# Reshaping a helical minibinder against a Bacteroidales TolC family protein

A tyrosine, with its flat ring and hydrogen-bonding hydroxyl, marks one end of the site on this TolC family protein from Bacteroidales. From there a mostly helical surface stretches away, with leucines, valines and methionines interspersed among polar residues.

Target sequence, possibly one domain of the protein: MVCRGGRKVQLGSLWKNKHHIRQARAEHRQSWEALALAREGVENAVQANYTNLLTSYTEVKTQQKQVELANQNYSVVQNRYQNDLALLTDMVDASNMKLSAEMALVNARIGMLYNFYTLKYVTNTL

Starting binder, 94 residues: MEKEVKKLMKAVKKLLKDIDEENYKEVKKAQKKFRKAIRKGGEKEIDSILEPQERKFKMFSEYKDENEELFKLFLRKYLRILKLIEPELKKESS

A model of the two together, with the target as the first chain:
Amino acid sequence: MVCRGGRKVQLGSLWKNKHHIRQARAEHRQSWEALALAREGVENAVQANYTNLLTSYTEVKTQQKQVELANQNYSVVQNRYQNDLALLTDMVDASNMKLSAEMALVNARIGMLYNFYTLKYVTNTL
Amino acid sequence: MEKEVKKLMKAVKKLLKDIDEENYKEVKKAQKKFRKAIRKGGEKEIDSILEPQERKFKMFSEYKDENEELFKLFLRKYLRILKLIEPELKKESS
């Protein structure tokens, strides 16, 4: 029987309707719980990405200091070399150390840039 | 040896200003000529310094399209080392 505006017809229909109502409430509750877990997952991802950005910023600062130290060492070795107190190979070693520090800083900056855009992407998806 | 190192330094400076295949090949050619002159002149210490630089030049050149900044950093170091070597060749010319 087609119900007009919700008139229920038979006792069997009442049993079916009660069962469907309970099932719909359980599915609704499961849907809300799934939504809550999804929201918590987004919040955790944002926090993890923020931590990654902070860590990469610290890494950039560390590598900036290492470049500064390598430049100071290069200047010291260069002065000693000009005064015949250091060998040519000492200058080559200092130059290699300076390059290593400069490359580490480049890599740290790229890593921080990646983490910045990753955080921006995650926050833009909510 | 002095002529060859100056040609190599000029080629490296040109490559540093403009990263392209022709300038890369010019550096490779100048490397071979300089290395040959160093070995003929018996400069063993300088030869031992040059060998790893040339190996690394080839290695870092693989970044010239993908990460030009790293290749340029190497080229600046390479040029600094050549600038250190040049006056040593003048001291030991006989």

Every structure and outcome here is a computed prediction, with no binding experiment behind it.

The binder meets the site with its third and fourth helices. Its hydrophobic side chains cover target residues from Leu88 to Val106, while its Lys77 and Glu88 form hydrogen bonds to the target's Asn96 and Tyr81, respectively. All substitutions are in the binder, and each candidate is built on and compared with the template, the best design so far.

## Leucine 70 to isoleucine, leucine 73 to isoleucine, leucine 84 to valine, glutamate 88 to aspartate

These fourth-helix substitutions are predicted to weaken binding. In the template, both Leu70 and Leu73 cover the target's Met103 and Val106, and Leu84 meets its Met91. The candidate has no reliable pose. Isoleucine and valine branch near the backbone and suit helices less well than leucine, while aspartate may be too short to reach target Tyr81.

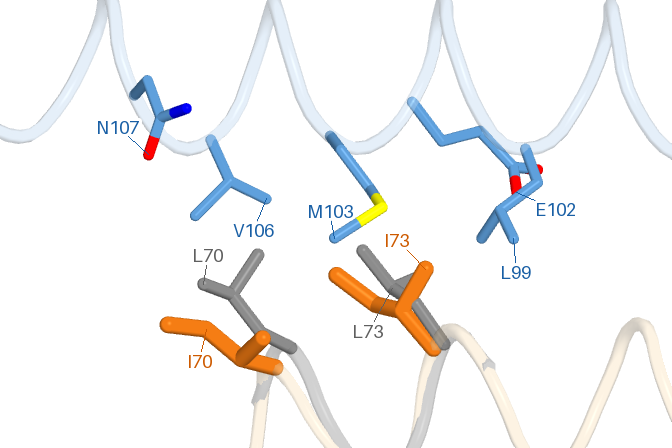
Isoleucines 70 and 73 overlaid on the template pose near target Met103 and Val106, with old side chains gray, new ones orange and target residues blue. Each close-up shows one of several predicted models, with close polar atoms joined by dashes; the description keeps to bonds found in a majority of the models.

## Isoleucine 49 to valine, phenylalanine 60 to glutamate, leucine 70 to valine, leucine 84 to tyrosine

Computed binding goes down. On the third helix, Ile49 normally rests against target Leu88 and Val92, and Phe60 against Met103. The valines offer less hydrophobic surface and glutamate brings charge to a greasy patch, either of which could explain why the binder cannot be placed with confidence.

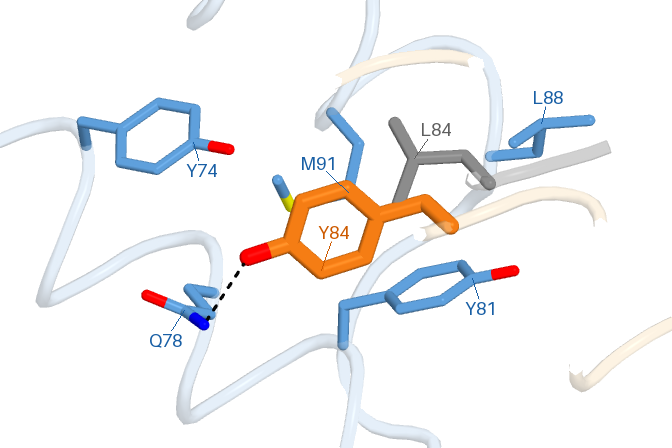
Leucine 84 to tyrosine, with target Tyr74, Tyr81 and Met91.

## Isoleucine 49 to leucine, leucine 73 to tyrosine, arginine 80 to glutamate, leucine 84 to phenylalanine

This combination is predicted to be damaging, and its docking is uncertain. Glutamate might seem a good partner for target Lys98, which Arg80 lies against. However, tyrosine may crowd the space Leu73 fills beside target Glu102, Met103 and Val106. The separate effects cannot be untangled.

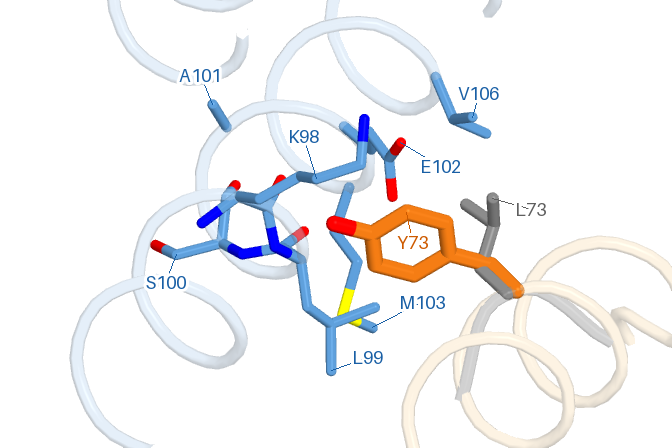
Leucine 73 to tyrosine, overlaid on the template pose near target Glu102, Met103 and Val106.

## Glutamate 69 to aspartate, arginine 80 to methionine, glutamate 88 to aspartate

Predicted binding weakens, and no dependable arrangement emerges. The template's Glu69 leans on target Val106, and its Glu88 reaches Tyr81. Aspartate keeps their charge but loses a methylene and favors helices less. Any benefit from a neutral methionine beside target Lys98 is not enough to show.

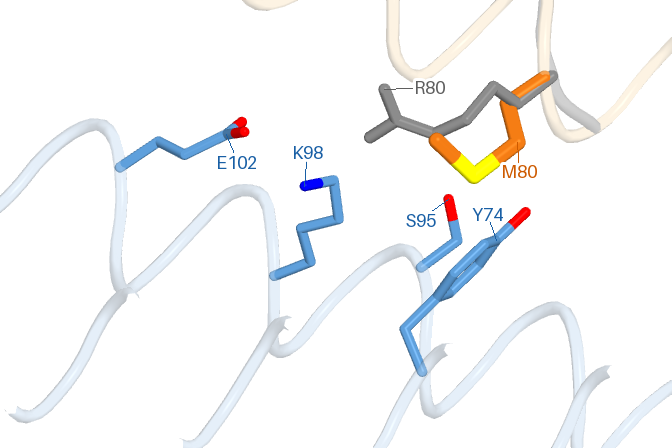
Arginine 80 to methionine, overlaid on the template pose beside target Lys98.

## Glutamate 45 to asparagine, isoleucine 49 to tyrosine, glutamine 53 to tyrosine, arginine 80 to aspartate

Here computed binding falls. Along the third helix, Glu45 only grazes target Thr89, and Gln53 brushes Val92 and Asn96. The new tyrosines, a turn apart, may be too bulky for the close approach Ile49 makes to the target, though the pose is too doubtful to tell.

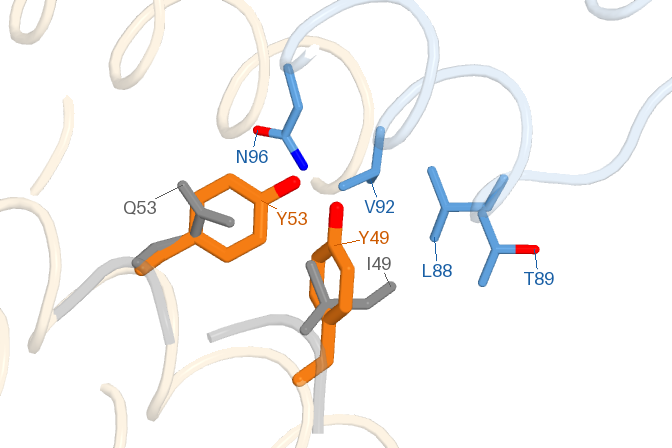
Tyrosines 49 and 53 overlaid on the template pose near target Leu88, Val92 and Asn96.

## Proline 52 to glutamine

This substitution is predicted to strengthen binding. Pro52 has no lasting target contact, whereas glutamine lightly touches target Val92 and Asn96, and the binder's Glu45 now settles against Thr89. Proline lacks the backbone amide hydrogen that helices use for hydrogen bonding, so a more regular third helix may matter more than glutamine's own contacts. This candidate becomes the template.

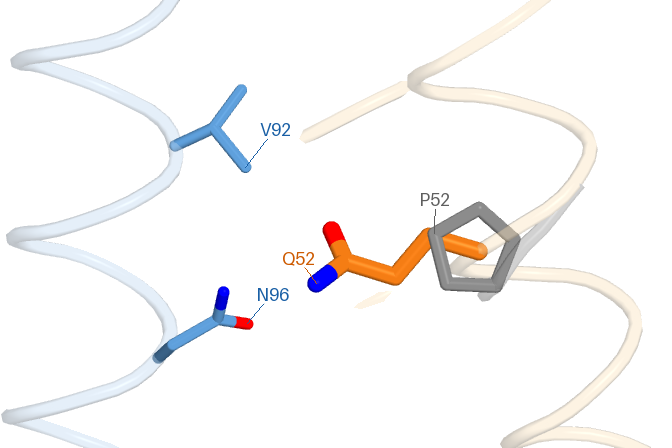
Proline 52 to glutamine, beside target Val92 and Asn96.

## Isoleucine 49 to proline, phenylalanine 60 to methionine, leucine 73 to isoleucine, phenylalanine 74 to isoleucine

Computed binding drops sharply, leaving no trustworthy pose. Proline could distort the third helix just where Ile49 covers target Leu88 and Val92. The side chains around target Met103 change too, including the fourth helix's Phe74, which skims it and Leu99, so proline cannot take the blame alone.

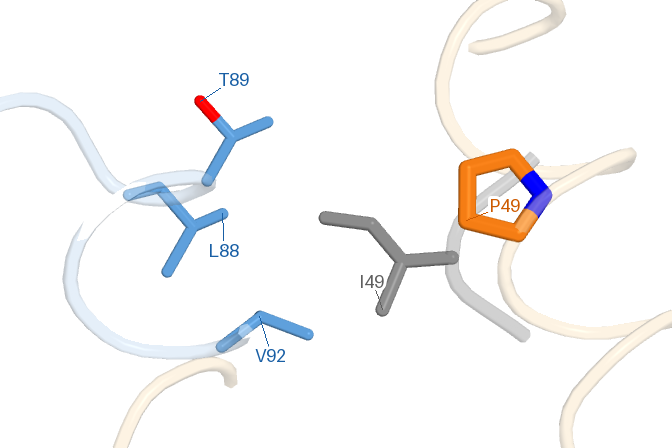
Isoleucine 49 to proline, overlaid on the template pose near target Leu88 and Val92.

## Phenylalanine 60 to tyrosine, phenylalanine 74 to isoleucine, isoleucine 81 to glutamine, glutamate 88 to glutamine

The set is predicted to be severely damaging. The template's Ile81 sits against target Val92 and its Phe60 against Met103. An amide and a hydroxyl at these spots could be buried without hydrogen-bonding partners, one possible reason the complex is poorly defined.

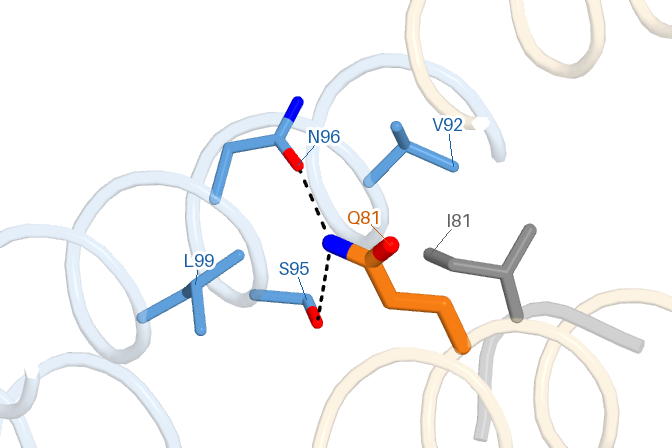
Isoleucine 81 to glutamine, with target Val92, Ser95 and Leu99.

## Phenylalanine 60 to glutamine, leucine 70 to phenylalanine, phenylalanine 74 to glutamate, arginine 80 to glutamine

Predicted binding is much weaker, and the binder's position becomes unclear. Glutamine removes the positive charge that Arg80 holds close to target Lys98. But both phenylalanines near target Met103 turn polar, and a new ring at position 70 apparently cannot make up for them.

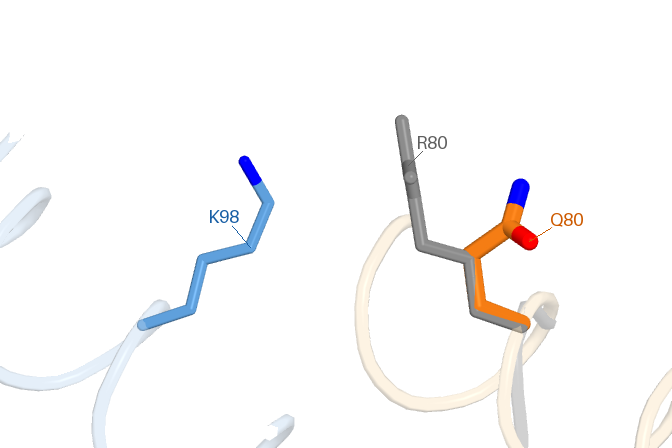
Arginine 80 to glutamine, overlaid on the template pose beside target Lys98.

## Leucine 73 to methionine, isoleucine 81 to threonine, glutamate 88 to lysine

These changes are predicted to weaken binding greatly. Methionine is floppier than the leucine lying against target Glu102 and Met103, threonine offers Val92 less nonpolar surface, and lysine cannot accept a hydrogen bond from Tyr81. Without a credible pose, each remains only a suspect.

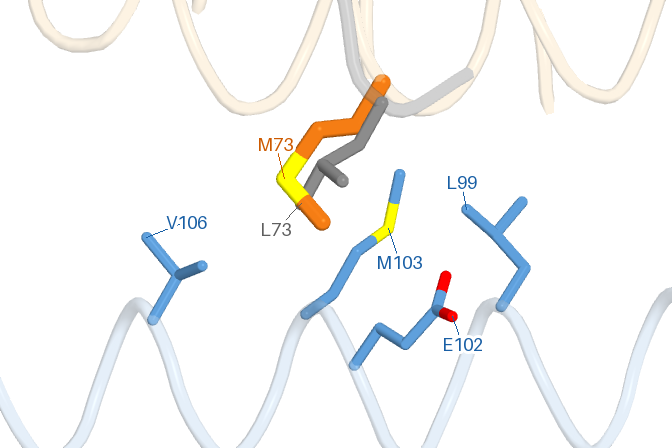
Leucine 73 to methionine, with target Glu102, Met103 and Val106.

## Glutamate 45 to glutamine, glutamate 69 to lysine, leucine 70 to alanine, leucine 73 to phenylalanine

A steep fall in computed binding follows, with no convincing placement. Alanine probably leaves a gap where Leu70 covers target Met103 and Val106, and a rigid ring at position 73 need not fill it. The charges beside target Thr89 and Val106 also change.

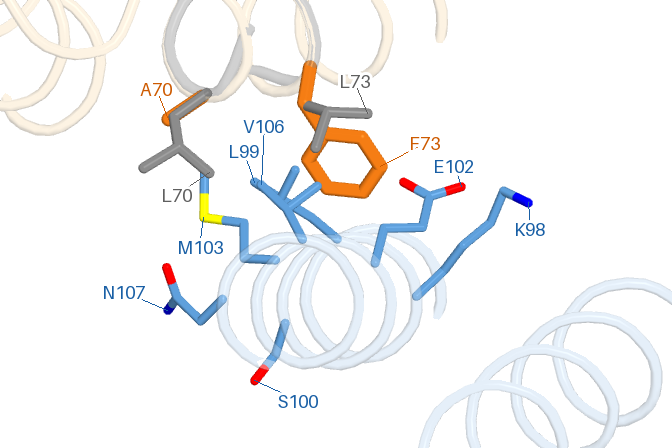
Alanine 70 and phenylalanine 73 overlaid on the template pose near target Met103 and Val106.

## Glutamine 52 to phenylalanine, glutamate 69 to tryptophan, phenylalanine 74 to tryptophan

The larger rings are predicted to be highly damaging. Gln52 and Phe74 touch the target only lightly, and Glu69 lies against its Val106. Light contact does not guarantee spare room, and the loss of a clear pose may reflect crowding at the interface or within the binder.

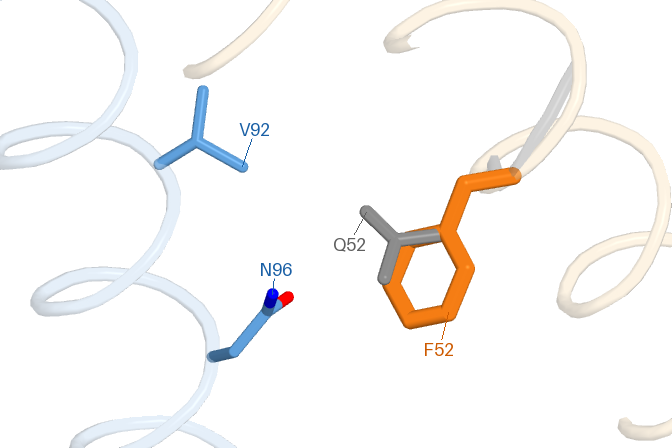
Glutamine 52 to phenylalanine, overlaid on the template pose near target Val92 and Asn96.

## Serine 61 to arginine, lysine 77 to serine, arginine 80 to asparagine

Computed binding goes up markedly. Lys77 lay across target Ser95 and Leu99 and hydrogen-bonded to Asn96. Serine keeps the Leu99 contact and bonds to Ser95 instead. The binder's Gln52 and Gln53 now hydrogen-bond to target Asn96, and its Ile81 gains contact with Ser95.

Asn80 has no steady target contact, ending the like-charge encounter with target Lys98, and position 61 on the third helix has none before or after. A smaller residue at 77 plausibly lets the helices sit closer while repulsion eases, but no substitution is isolated. All three enter the template.

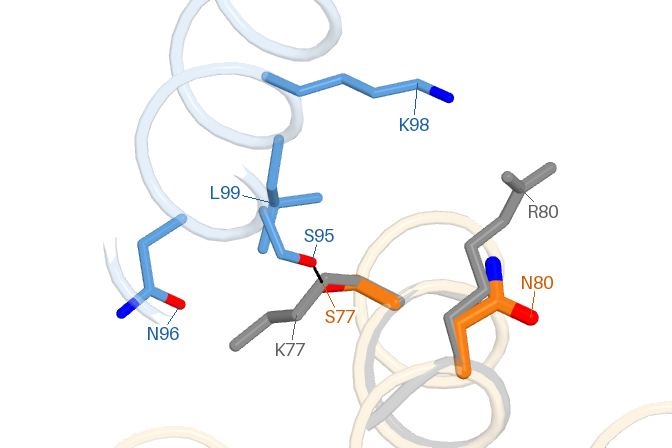
Lysine 77 to serine and arginine 80 to asparagine, with target Ser95, Asn96, Lys98 and Leu99.

## Leucine 84 to phenylalanine

The substitution is predicted to be tolerated, leaving binding about the same. Leucine meets only target Met91, while the ring also reaches Tyr74 and Tyr81. Meanwhile, hydrogen bonds from binder Gln52 to target Asn96 and from binder Ser77 to target Ser95 disappear, perhaps cancelling the gain. The template keeps leucine.

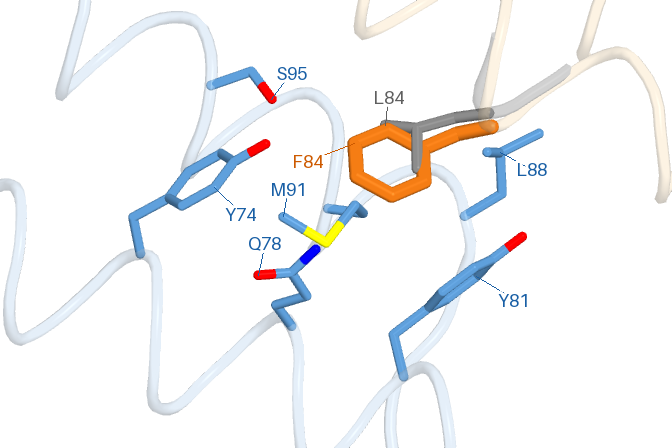
Leucine 84 to phenylalanine, among target Tyr74, Tyr81 and Met91.

## Glutamate 22 to lysine

Computed binding is essentially unchanged. This second-helix position makes no steady target contact with either charge, which probably explains the indifference. The substitution is not kept.

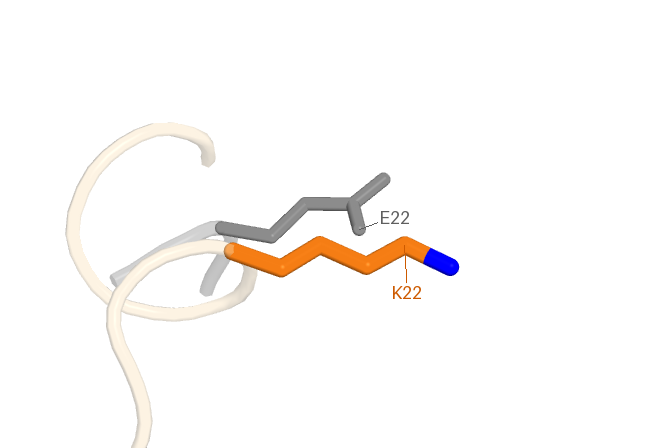
Glutamate 22 to lysine, with no target residue close enough to draw.

## Glutamate 43 to glutamine, phenylalanine 60 to methionine, leucine 84 to phenylalanine, glutamate 88 to lysine

Together these are predicted to be advantageous. Phe84 nestles among target Tyr74, Gln78, Tyr81 and Met91, and its backbone hydrogen-bonds to Tyr81. Lys88 lies against that tyrosine, replacing glutamate's hydrogen bond with packing, and binder Ile85 gains contact with target Leu88. Met60 keeps the contact with target Met103, while loop position 43 still has no steady partner.

The hydrogen bonds from binder Gln52 and Ser77 are lost again. Since Phe84 alone made no difference, the gain seems to need at least one companion, possibly Lys88 with its long aliphatic stem. All four are carried forward.

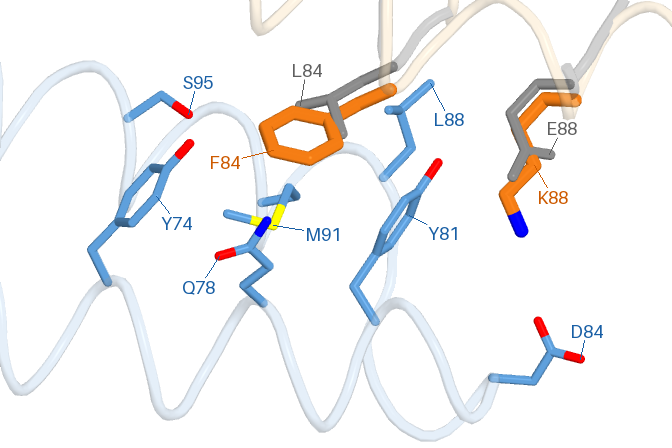
Leucine 84 to phenylalanine and glutamate 88 to lysine, with target Tyr74, Gln78, Tyr81 and Met91.

## Methionine 60 to phenylalanine, serine 77 to lysine, phenylalanine 84 to leucine, lysine 88 to glutamate

Restoring these starting residues is predicted to weaken binding greatly, and the pose becomes unreliable. The ring and lysine that flank target Tyr81 are gone, and a long chain returns beside Leu99. Only Gln43 and Lys77 distinguish this candidate from the previous, well-placed template, which suggests that serine 77 matters in this setting.

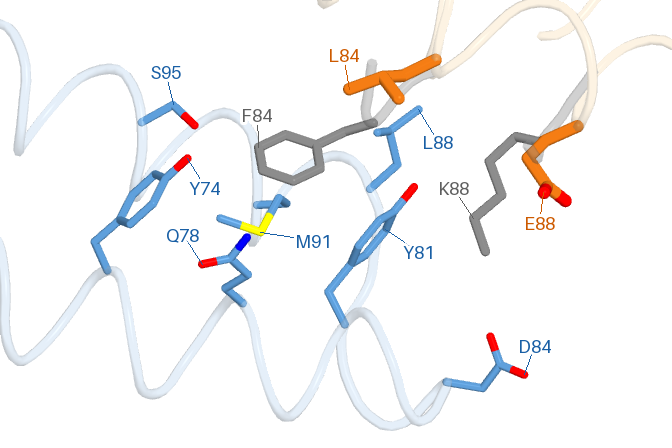
Phenylalanine 84 to leucine and lysine 88 to glutamate, overlaid on the template pose near target Tyr81 and Met91.

## Glutamate 69 to glutamine, phenylalanine 74 to isoleucine, isoleucine 85 to leucine

Computed binding goes down steeply. In the template, these fourth-helix residues lie against target Val106, Leu99 and Leu88, respectively. Losing the ring at 74 is a plausible cause, since every candidate that replaces it lacks a secure pose, but it never changes alone.

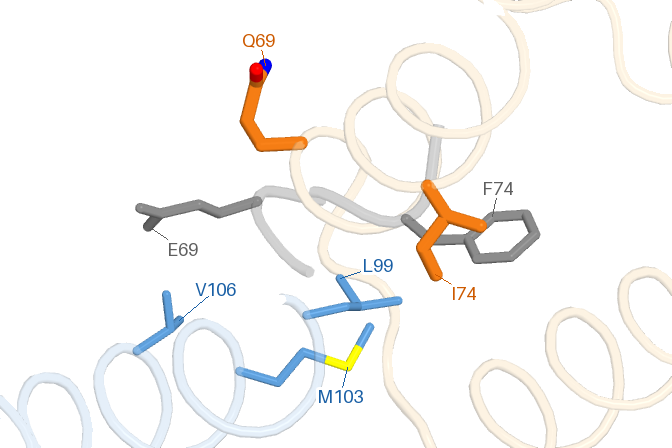
Phenylalanine 74 to isoleucine and glutamate 69 to glutamine, overlaid on the template pose near target Leu99 and Val106.

## The resulting design

The best design is the template carrying Gln43, Gln52, Met60, Arg61, Ser77, Asn80, Phe84 and Lys88. Its interface is modelled with confidence, and its predicted binding is far stronger than the starting binder's.

Final sequence: MEKEVKKLMKAVKKLLKDIDEENYKEVKKAQKKFRKAIRKGGQKEIDSILEQQERKFKMMREYKDENEELFKLFLRSYLNILKFIEPKLKKESS

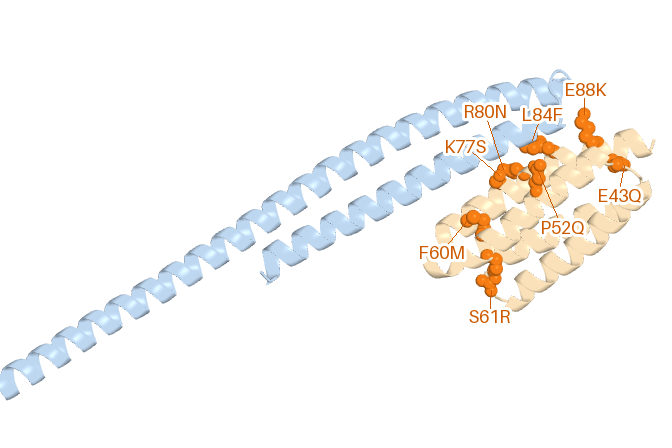
The final complex, with the target pale blue, the binder pale orange and side chains that differ from the start as orange spheres.

## What this target wants from a binder

The predictions favor well-fitted hydrophobic side chains along the site. Binder Ile49, Ile81 and Ile85 cover the patch formed by target Leu88 and Val92, while Met60, Leu70, Leu73 and Phe74 cover the stretch of Leu99, Met103 and Val106. Binder Glu45 and Glu69 add packing against target Thr89 and Val106.

In the middle, the models favor polar partners for target Asn96, finally supplied by binder Gln53 and Lys56, along with a small residue at 77 and a neutral one at 80, as part of a combined change. Around target Tyr81, they favor an aromatic ring at binder position 84 accompanied by lysine at 88, though the ring alone brings no predicted gain.

The predictions argue against proline within the third helix, where glutamine at 52 is the only gain traced to a single substitution. More tentatively, because the evidence comes from grouped changes, they discourage positive charge beside target Lys98 and altering the size, shape or polarity of binder residues 49, 70, 73, 74 and 81.